# Designing a minibinder for a Salinispora secreted protein

The target is a secreted protein from Salinispora, possibly a single domain of it.

Target sequence: MLLAATSVFAVALGFPGAAQADVVAQQNPDDVSIQSQDVWTEYWEGANLIGIGKFNADPVDAIPGDSIQACDYYPDGWRVEVRMDINPTGTWETDRVATTHGHKSPYCSPWEGGNLAEETPVLVKVCKVLDDSEEHCEDPVPGWA

Starting binder: NNMTREEMEARFVELNNKLIPNTPDTEDRRLIAPFIDYVISGYPPMSRAQLARVVELAAANIPEAEADEIIDLARRLL

The two are predicted to dock like this:
Amino acid sequence: MLLAATSVFAVALGFPGAAQADVVAQQNPDDVSIQSQDVWTEYWEGANLIGIGKFNADPVDAIPGDSIQACDYYPDGWRVEVRMDINPTGTWETDRVATTHGHKSPYCSPWEGGNLAEETPVLVKVCKVLDDSEEHCEDPVPGWA
Amino acid sequence: NNMTREEMEARFVELNNKLIPNTPDTEDRRLIAPFIDYVISGYPPMSRAQLARVVELAAANIPEAEADEIIDLARRLL
């Protein structure tokens, strides 16, 4: 096969440097992970959409970058809270919060922002909260600033 | 029309909370969630194709008058 032989010769011509270039080319075509990554996550109970948690990495229209929002869509007396762990280490640390506290459903919080360095990893989770007494949270979802 | 924005949002979500359990396909239900979020919060944006699909789901799964009301409220809120 001429194409396969050509590819092998290109790798062979790239001794350490060209082999790394081929490996880098193979490893980097989808390395868009160095770009931002938004989070959009849903909290469901059966067929009931309780709320939605969002992280917006890059500014879009009036929505700030590096920001989170909580939306409460179910009228059950619980509030919706989005929590973000910035530069997570394996032990959860809430660094930023968006909450619908004090508002009846439906309601979306303001976007809670703050500049993050490019490519900063974050974990984002959506919780439903009943005052200070009880909370239930979905598993965290990864994003990148 | 005499509804406040708050009243329109509450009615819109109420109708969609009826639409969801009357939509048997789980993937179709998952499309309704971003529709609610887009209309209420303005984010994330939905394509014309996604919006057209939600219109089809409403027409198929709830009475015509309520489906029409969902669409009317969405237009007014956006």
């Amino acid at each position: 096969m001429l194409l396969a032989a050509t590819s092998v010769f290109a790798v062979a011509l790239g001794f350490p440097g060209a082999a790394q270039a081929d490996v880098v080319a193979q490893q980097n075509p989808d390395d868009v992970s160095i770009q931002s990554q938004d989070v959009w996550t849903e909290y469901w109970e059966g067929a009931n959409l309780i709320g939605i948690g969002k992280f917006n990495a890059d500014p879009v229209d009036a929505i700030p970058g590096d920001s989170i929002q909580a939306c409460d869509y179910y009228p059950d007396g619980w509030r919706v809270e989005v929590r973000m762990d910035i530069n997570p280490t394996g032990t959860w640390e809430t660094d930023r919060v968006a909450t619908t506290h004090g508002h009846k459903s439906p309601y979306c919080s303001p976007w809670e922002g703050g500049n993050l360095a490019e490519e900063t990893p974050v974990l984002v989770k959506v919780c439903k909260v009943l005052d200070d007494s009880e909370e239930h949270c979905e598993d965290p979802v990864p994003g990148w600033a | 029309n005499n509804m406040t924005r708050e009243e329109m949002e509450a009615r819109f979500v109420e109708l969609n909370n009826k639409l969801i359990p009357n939509t048997p396909d789980t993937e179709d239900r998952r499309l309704i969630a971003p529709f609610i979020d887009y209309v209420i919060s303005g984010y994330p944006p939905m394509s014309r194709a996604q919006l057209a699909r939600v219109v089809e789901l409403a027409a198929a799964n709830i009475p015509e008058a309520e489906a029409d009301e969902i669409i009317d409220l969405a237009r007014r809120l956006l």

All structures and binding effects here are computed, and confirming them would take experiments.

## Candidate 1

Q: Binder A10 grazes target P106, and binder I36 rests against target Y73. What is your verdict on A10P with I36G?

A: Unfavourable; predicted binding falls sharply. No reliable bound structure emerges. Proline and glycine both tend to destabilize helices, and glycine also removes the side chain that meets Y73, so either could be responsible.

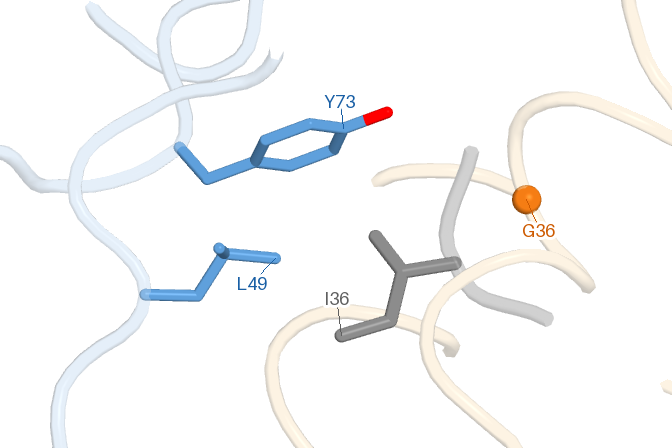
I36G near target L49 and Y73, with the old side chain gray, the new one orange and target residues blue. The close-ups each come from a single predicted structure, whose polar contacts are dashed; the text counts only contacts that most of the models share.

## Candidate 2

Q: Binder V13 touches target Y73 and P106. Binder D37 hydrogen-bonds to target W40 and Y73, touches I52 and forms a salt bridge with K54. Should I worry about V13I with D37T?

A: Yes, binding is predicted to worsen greatly. The binder cannot be placed with confidence. Threonine, branched and uncharged, probably cannot reproduce aspartate's polar network, though V13I may contribute.

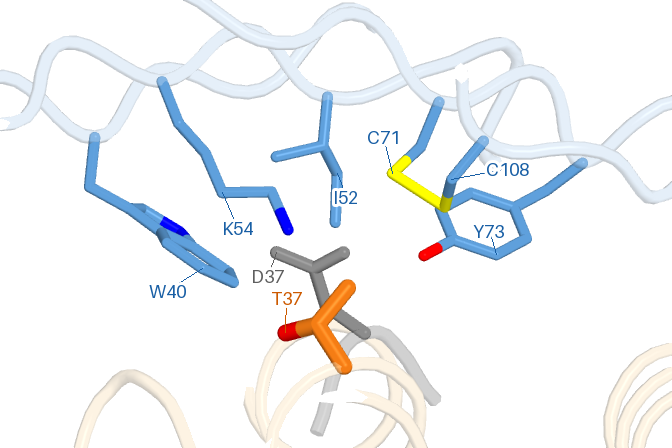
D37T among target W40, I52, K54 and Y73.

## Candidate 3

Q: Binder E9 and A10, in helix 1, only brush target P106. Does the E9Y, A10I variant bind less well than the incumbent, still the starting design?

A: Yes, far less well in the prediction. I10 packs against P106 while Y9 hardly reaches it, and binder Y43 loses its hydrogen bond to target N56. These small changes do not readily explain the drop.

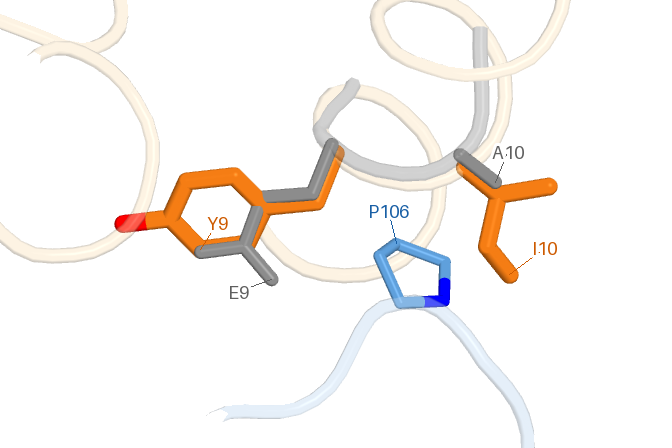
A10I and E9Y beside target P106.

## Candidate 4

Q: Binder I20 lies against target W44 and A47, while binder D37 bonds with target W40, K54 and Y73. How would you judge I20N with D37I?

A: Unfavourable; computed binding drops steeply, with no dependable pose. A polar group at a hydrophobic contact and a hydrocarbon at a polar one are both plausible mismatches.

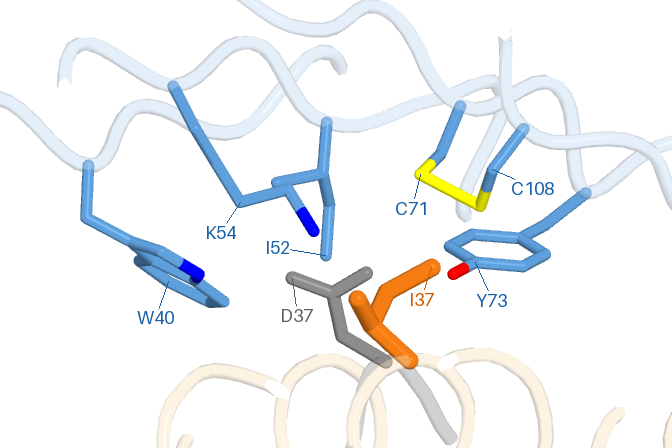
D37I overlaid on the incumbent's pose, near target W40, K54 and Y73.

## Candidate 5

Q: Binder A10 skims target P106, and binder I20 contacts target W44 and A47. I'm worried A10W with I20W might wreck binding. Should I be?

A: Yes, much weaker binding is predicted. W10 meets target P75 and P106, and W20 keeps isoleucine's partners while bonding to the target G46 backbone. Although other contacts also form, binder N17 loses its bond to target Y73 and binder V13 leaves P106. The bulky rings may displace helix 1.

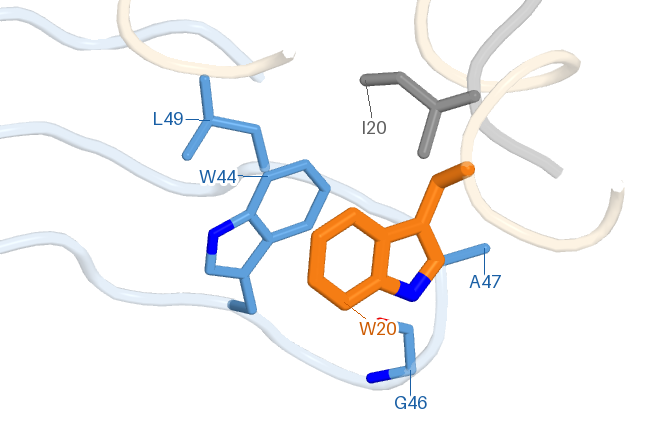
I20W with target W44, G46, A47 and L49.

## Candidate 6

Q: Binder S41 hydrogen-bonds to target K54 and touches C108, and binder P44, in the following loop, rests on target W40. Does S41L with P44F weaken binding?

A: Yes, the modelled loss is large. Leucine keeps the C108 contact but cannot bond to K54, and phenylalanine leaves W40 and only grazes K54. Either lost interaction could matter.

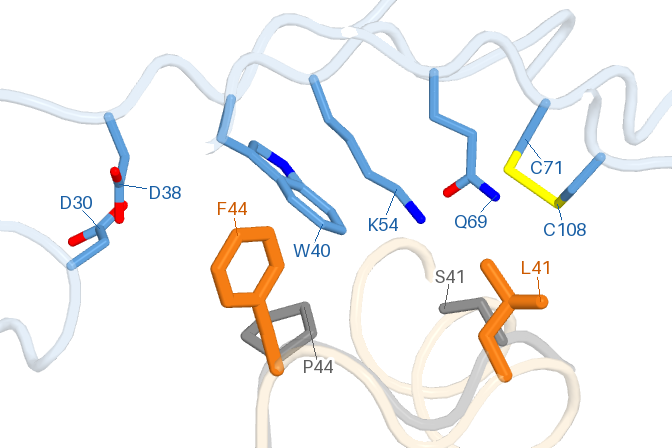
S41L and P44F near target W40, K54 and C108, with the old binder overlaid on the new pose.

## Candidate 7

Q: Binder A10 scarcely reaches target P106, and binder A33, in helix 2, touches target L49. What verdict would you give A10G with A33V?

A: Unfavourable; predicted binding goes down. V33 reaches target E42, W44, L49 and I52, but binder I20 loses target A47 and binder Y43 loses its bond to target N56. Valine may crowd the interface, or glycine may loosen helix 1.

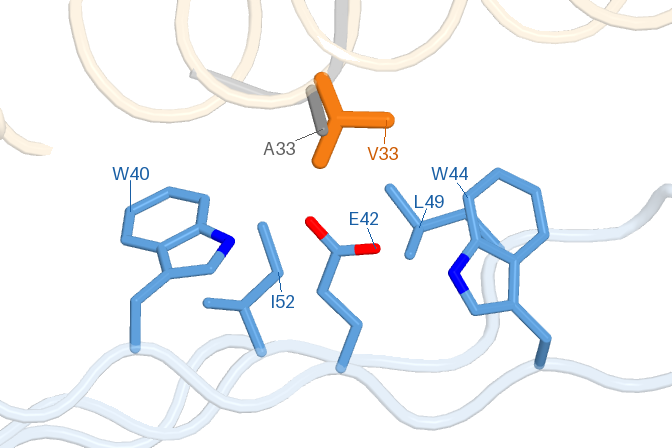
A33V near target E42, W44, L49 and I52, with the old binder overlaid on the new pose.

## Candidate 8

Q: Binder I20 sits against target W44 and A47, and binder D37 pairs with target K54 while bonding to W40 and Y73. Is I20V with D37E cause for concern?

A: Yes, binding is expected to suffer badly, and no trustworthy pose appears. Both mutations preserve chemical character, which suggests that side-chain length matters at one or both sites.

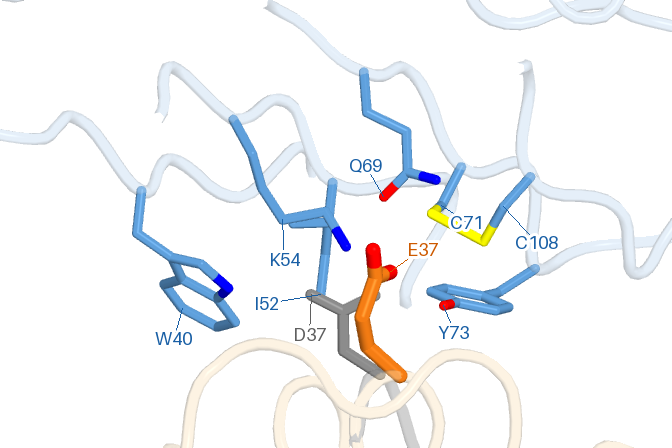
D37E overlaid on the incumbent's pose, near target W40, K54 and Y73.

## Candidate 9

Q: Binder P21 just brushes target A47, and binder D37 bonds with target W40, K54 and Y73. Does the P21Q, D37E variant bind less well than the incumbent?

A: Yes, far less well by prediction. Q21 hydrogen-bonds to target N48 and the A47 backbone. E37 keeps the salt bridge and the Y73 bond but loses the bond to W40. This second setback with glutamate suggests that it is too long, although it is not tested alone.

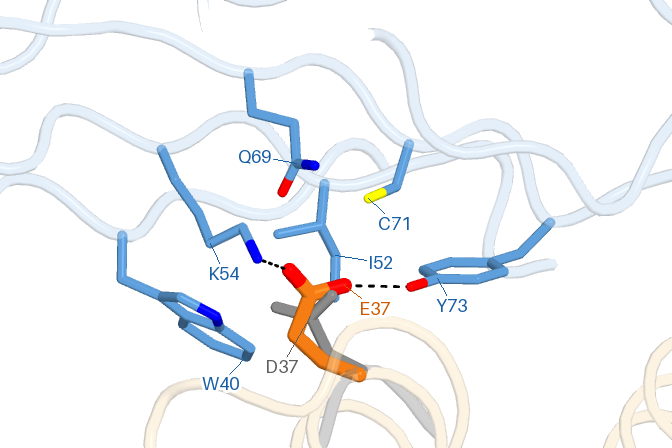
D37E near target W40, K54 and Y73, with the old binder overlaid on the new pose.

## Candidate 10

Q: Binder A33 contacts target L49, and binder D37, one turn along, engages target W40, I52, K54 and Y73. How would you rate A33D with D37G?

A: Unfavourable; computed binding plunges, and the binder's placement is uncertain. Glycine removes the side chain behind several polar bonds, while D33 probably puts a charge against hydrophobic L49 and near the target's acidic E42.

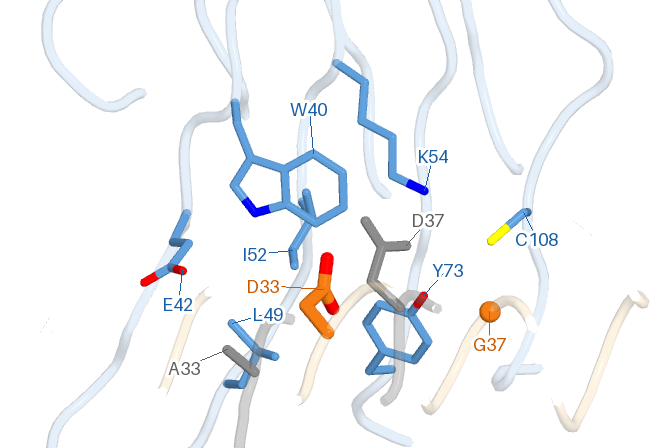
A33D and D37G near target E42, L49, K54 and Y73.

## Candidate 11

Q: In helix 1, binder N17 hydrogen-bonds to the target Y73 backbone, and binder P21 grazes target A47. Should I worry about N17Q with P21R?

A: No, the pair is predicted to enhance binding, and it becomes the incumbent. Q17 bonds to the backbones of both target L49 and Y73, while R21 only skims target A47 and N48. Binder L78 gains a contact with target F15, and binder Y43 loses its bond to target N56. Glutamine's extra reach is a plausible cause, but replacing a helical proline may also help.

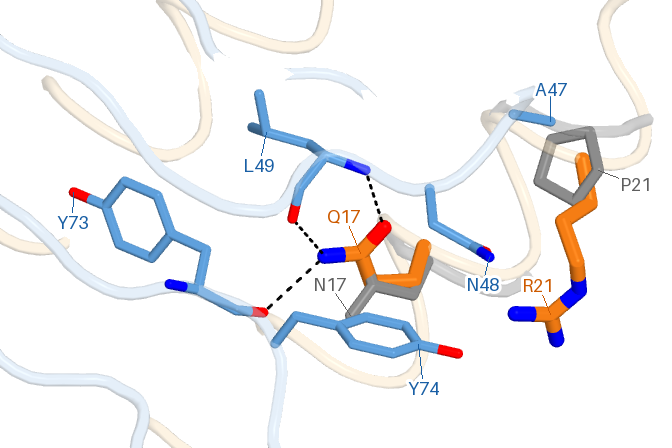
N17Q and P21R near target A47, N48, L49 and Y73, with the old binder overlaid on the new pose.

## Candidate 12

Q: Binder A33 now touches target W44 and L49, and binder I40 leans on target Y73. Does adding A33E and I40E weaken binding relative to the new incumbent?

A: Yes, predicted binding is much weaker, with no credible pose. Both mutations bring charge to hydrophobic contacts, where shedding water is probably costly.

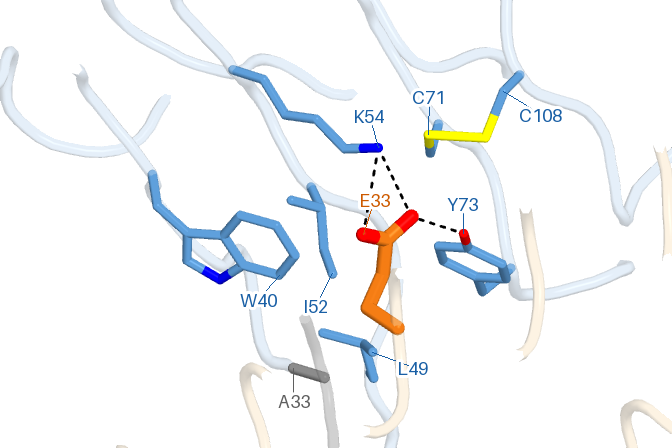
A33E with target W40, L49, I52 and Y73.

## Candidate 13

Q: Binder V55, in helix 3, has no lasting target contact, and binder R75, in helix 4, touches target F15. What is your verdict on V55I with R75I?

A: Neutral; predicted binding is about flat, so the incumbent stays. Neither isoleucine holds a target contact, the pose shifts, and binder L51, A74 and L78 also leave F15. That patch seems to contribute little.

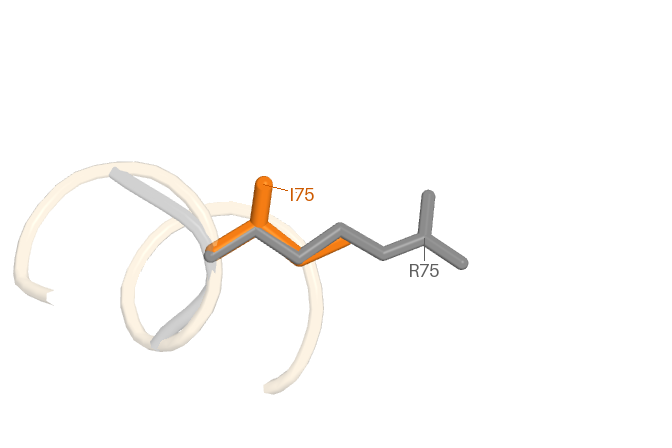
R75I with the old binder overlaid on the new pose and no target residue near enough to draw.

## Candidate 14

Q: Binder F35, in helix 2, makes no consistent target contact, and binder I71, in helix 4, meets target F15. Should I fear for binding with F35Y and I71L?

A: No, the pair seems to leave modelled binding alone, and it is not kept. Neither new residue steadily engages the target. The binder shifts and sheds several F15 contacts, which again look dispensable.

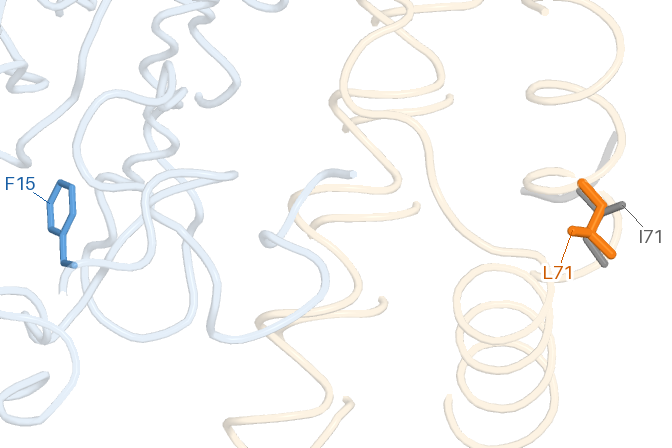
I71L with target F15.

## Candidate 15

Q: Binder V13 contacts target Y73 and P106, while binder E56, in helix 3, has no regular target partner. Does the V13M, E56K variant bind less well than the incumbent?

A: No, it is predicted to bind about as well, and the incumbent stands. M13 keeps both of valine's partners, and gains and losses elsewhere may cancel. The site appears to tolerate a longer, flexible hydrophobic side chain.

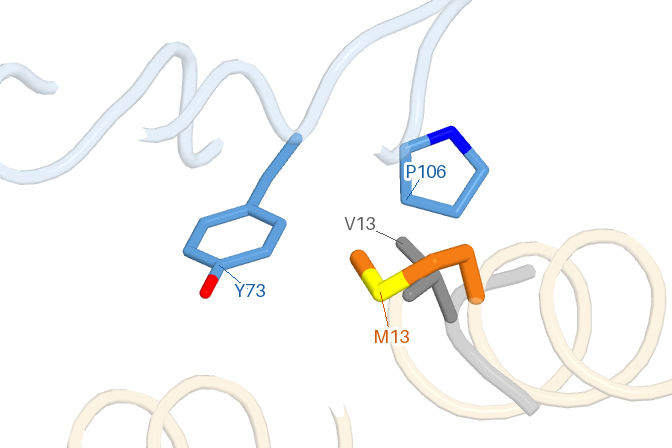
V13M beside target Y73 and P106.

## Candidate 16

Q: In the incumbent, D37 touches target W40 and I52, pairs with K54 and bonds to Y73. Binder E56 lacks a stable target contact. How would you judge D37S with E56N?

A: Unfavourable; expected binding falls a long way. S37 touches W40 and bonds to K54 but loses Y73, and binder position 56 stays unengaged. The pose moves, separating binder I40 from target Y73 and binder S41 from target C108. Serine may be too short to bridge K54 and Y73.

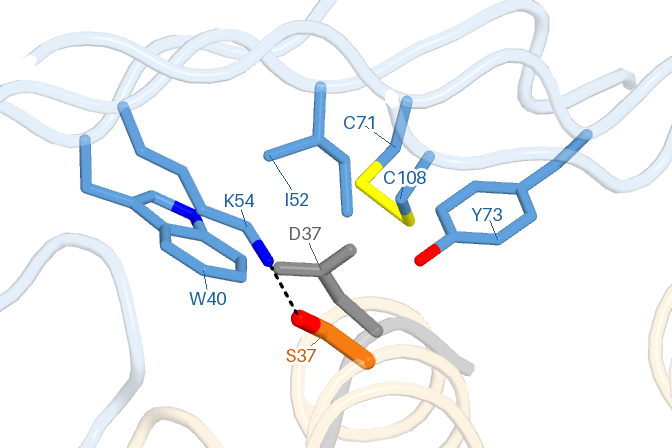
D37S among target W40, K54, Y73 and C108.

## Candidate 17

Q: Binder E9 lightly touches target P106, and binder R75 lies against target F15. Should E9V with R75L worry me?

A: Yes, binding is predicted to worsen. Binder V9 and A10 settle against P106, but the pose shifts, L75 leaves F15 and binder S41 loses target C108. Since losing F15 is tolerated in other candidates, disturbance of the main interface is the likelier cause.

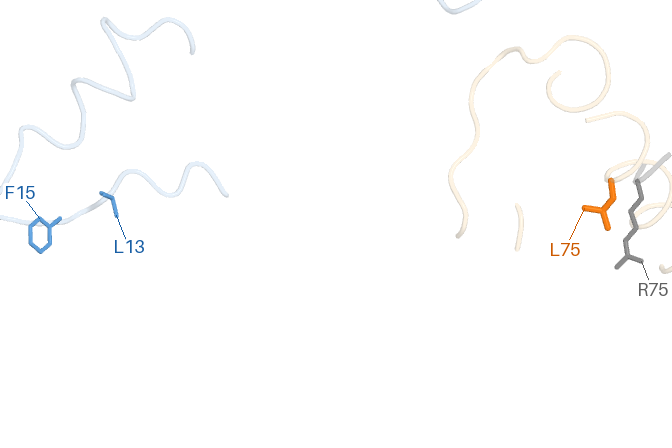
R75L with target L13 and F15.

## Candidate 18

Q: Binder P34 rests on target W40, and binder D37 forms a salt bridge with target K54 and a hydrogen bond with Y73. Does the P34R, D37N variant bind less well than the incumbent?

A: No, it is predicted to bind better, and both mutations are kept. R34 still contacts W40, and N37 hydrogen-bonds to both K54 and Y73. Binder R30 gains a salt bridge with target E42, while binder Y43 touches target V60 and bonds through its backbone to K54. Asparagine is close to aspartate in shape, so geometry seems to matter more than charge here. Removing proline from helix 2 may also help, and the two effects cannot be separated.

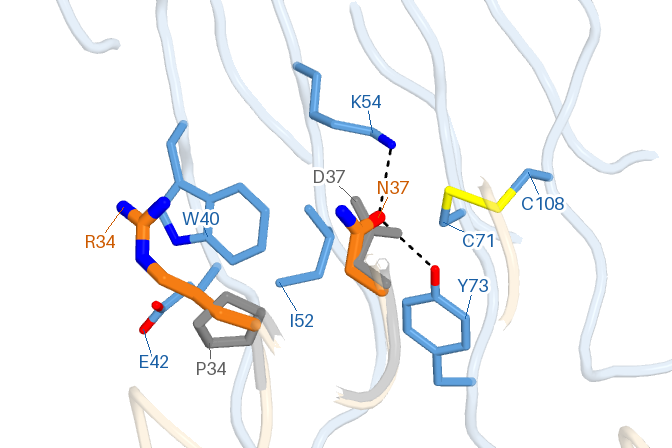
D37N and P34R near target W40, E42, K54 and Y73.

## What this target wants from a binder

The best design is candidate 18, which carries N17Q, P21R, P34R and D37N and is predicted to bind far better than the start.

Final sequence: NNMTREEMEARFVELNQKLIRNTPDTEDRRLIARFINYVISGYPPMSRAQLARVVELAAANIPEAEADEIIDLARRLL

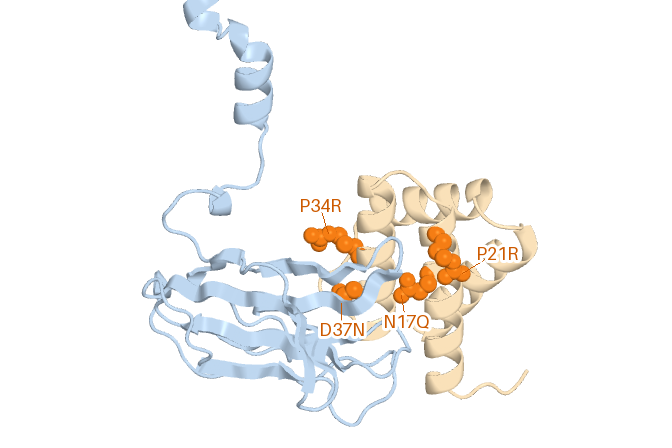
The final complex, with the target pale blue, the binder pale orange and side chains changed from the start as orange spheres.

The predictions favour precisely sized polar side chains: asparagine at binder position 37 to bridge target K54 and Y73, glutamine at 17 to reach the target L49 and Y73 backbones, and serine at 41 to bond to K54.

Around these, they favour hydrophobic packing. Binder V13, I36 and I40 surround target Y73, binder I20 and a small A33 cover target W44, A47 and L49, and binder Y43 meets target V60, I63 and W111. Binder R34 and P44 contact target W40, while binder R30 supplies a positive charge for target E42. Both improvements replace a helical proline with arginine, though always alongside another mutation.

With the same caveat about pairs, the predictions argue against longer, shorter or hydrophobic residues at binder position 37, acids at 33 and 40, and new glycines or prolines in helices. Extra contact with target P106 brings no predicted gain in these candidates, and contact with target F15 appears optional.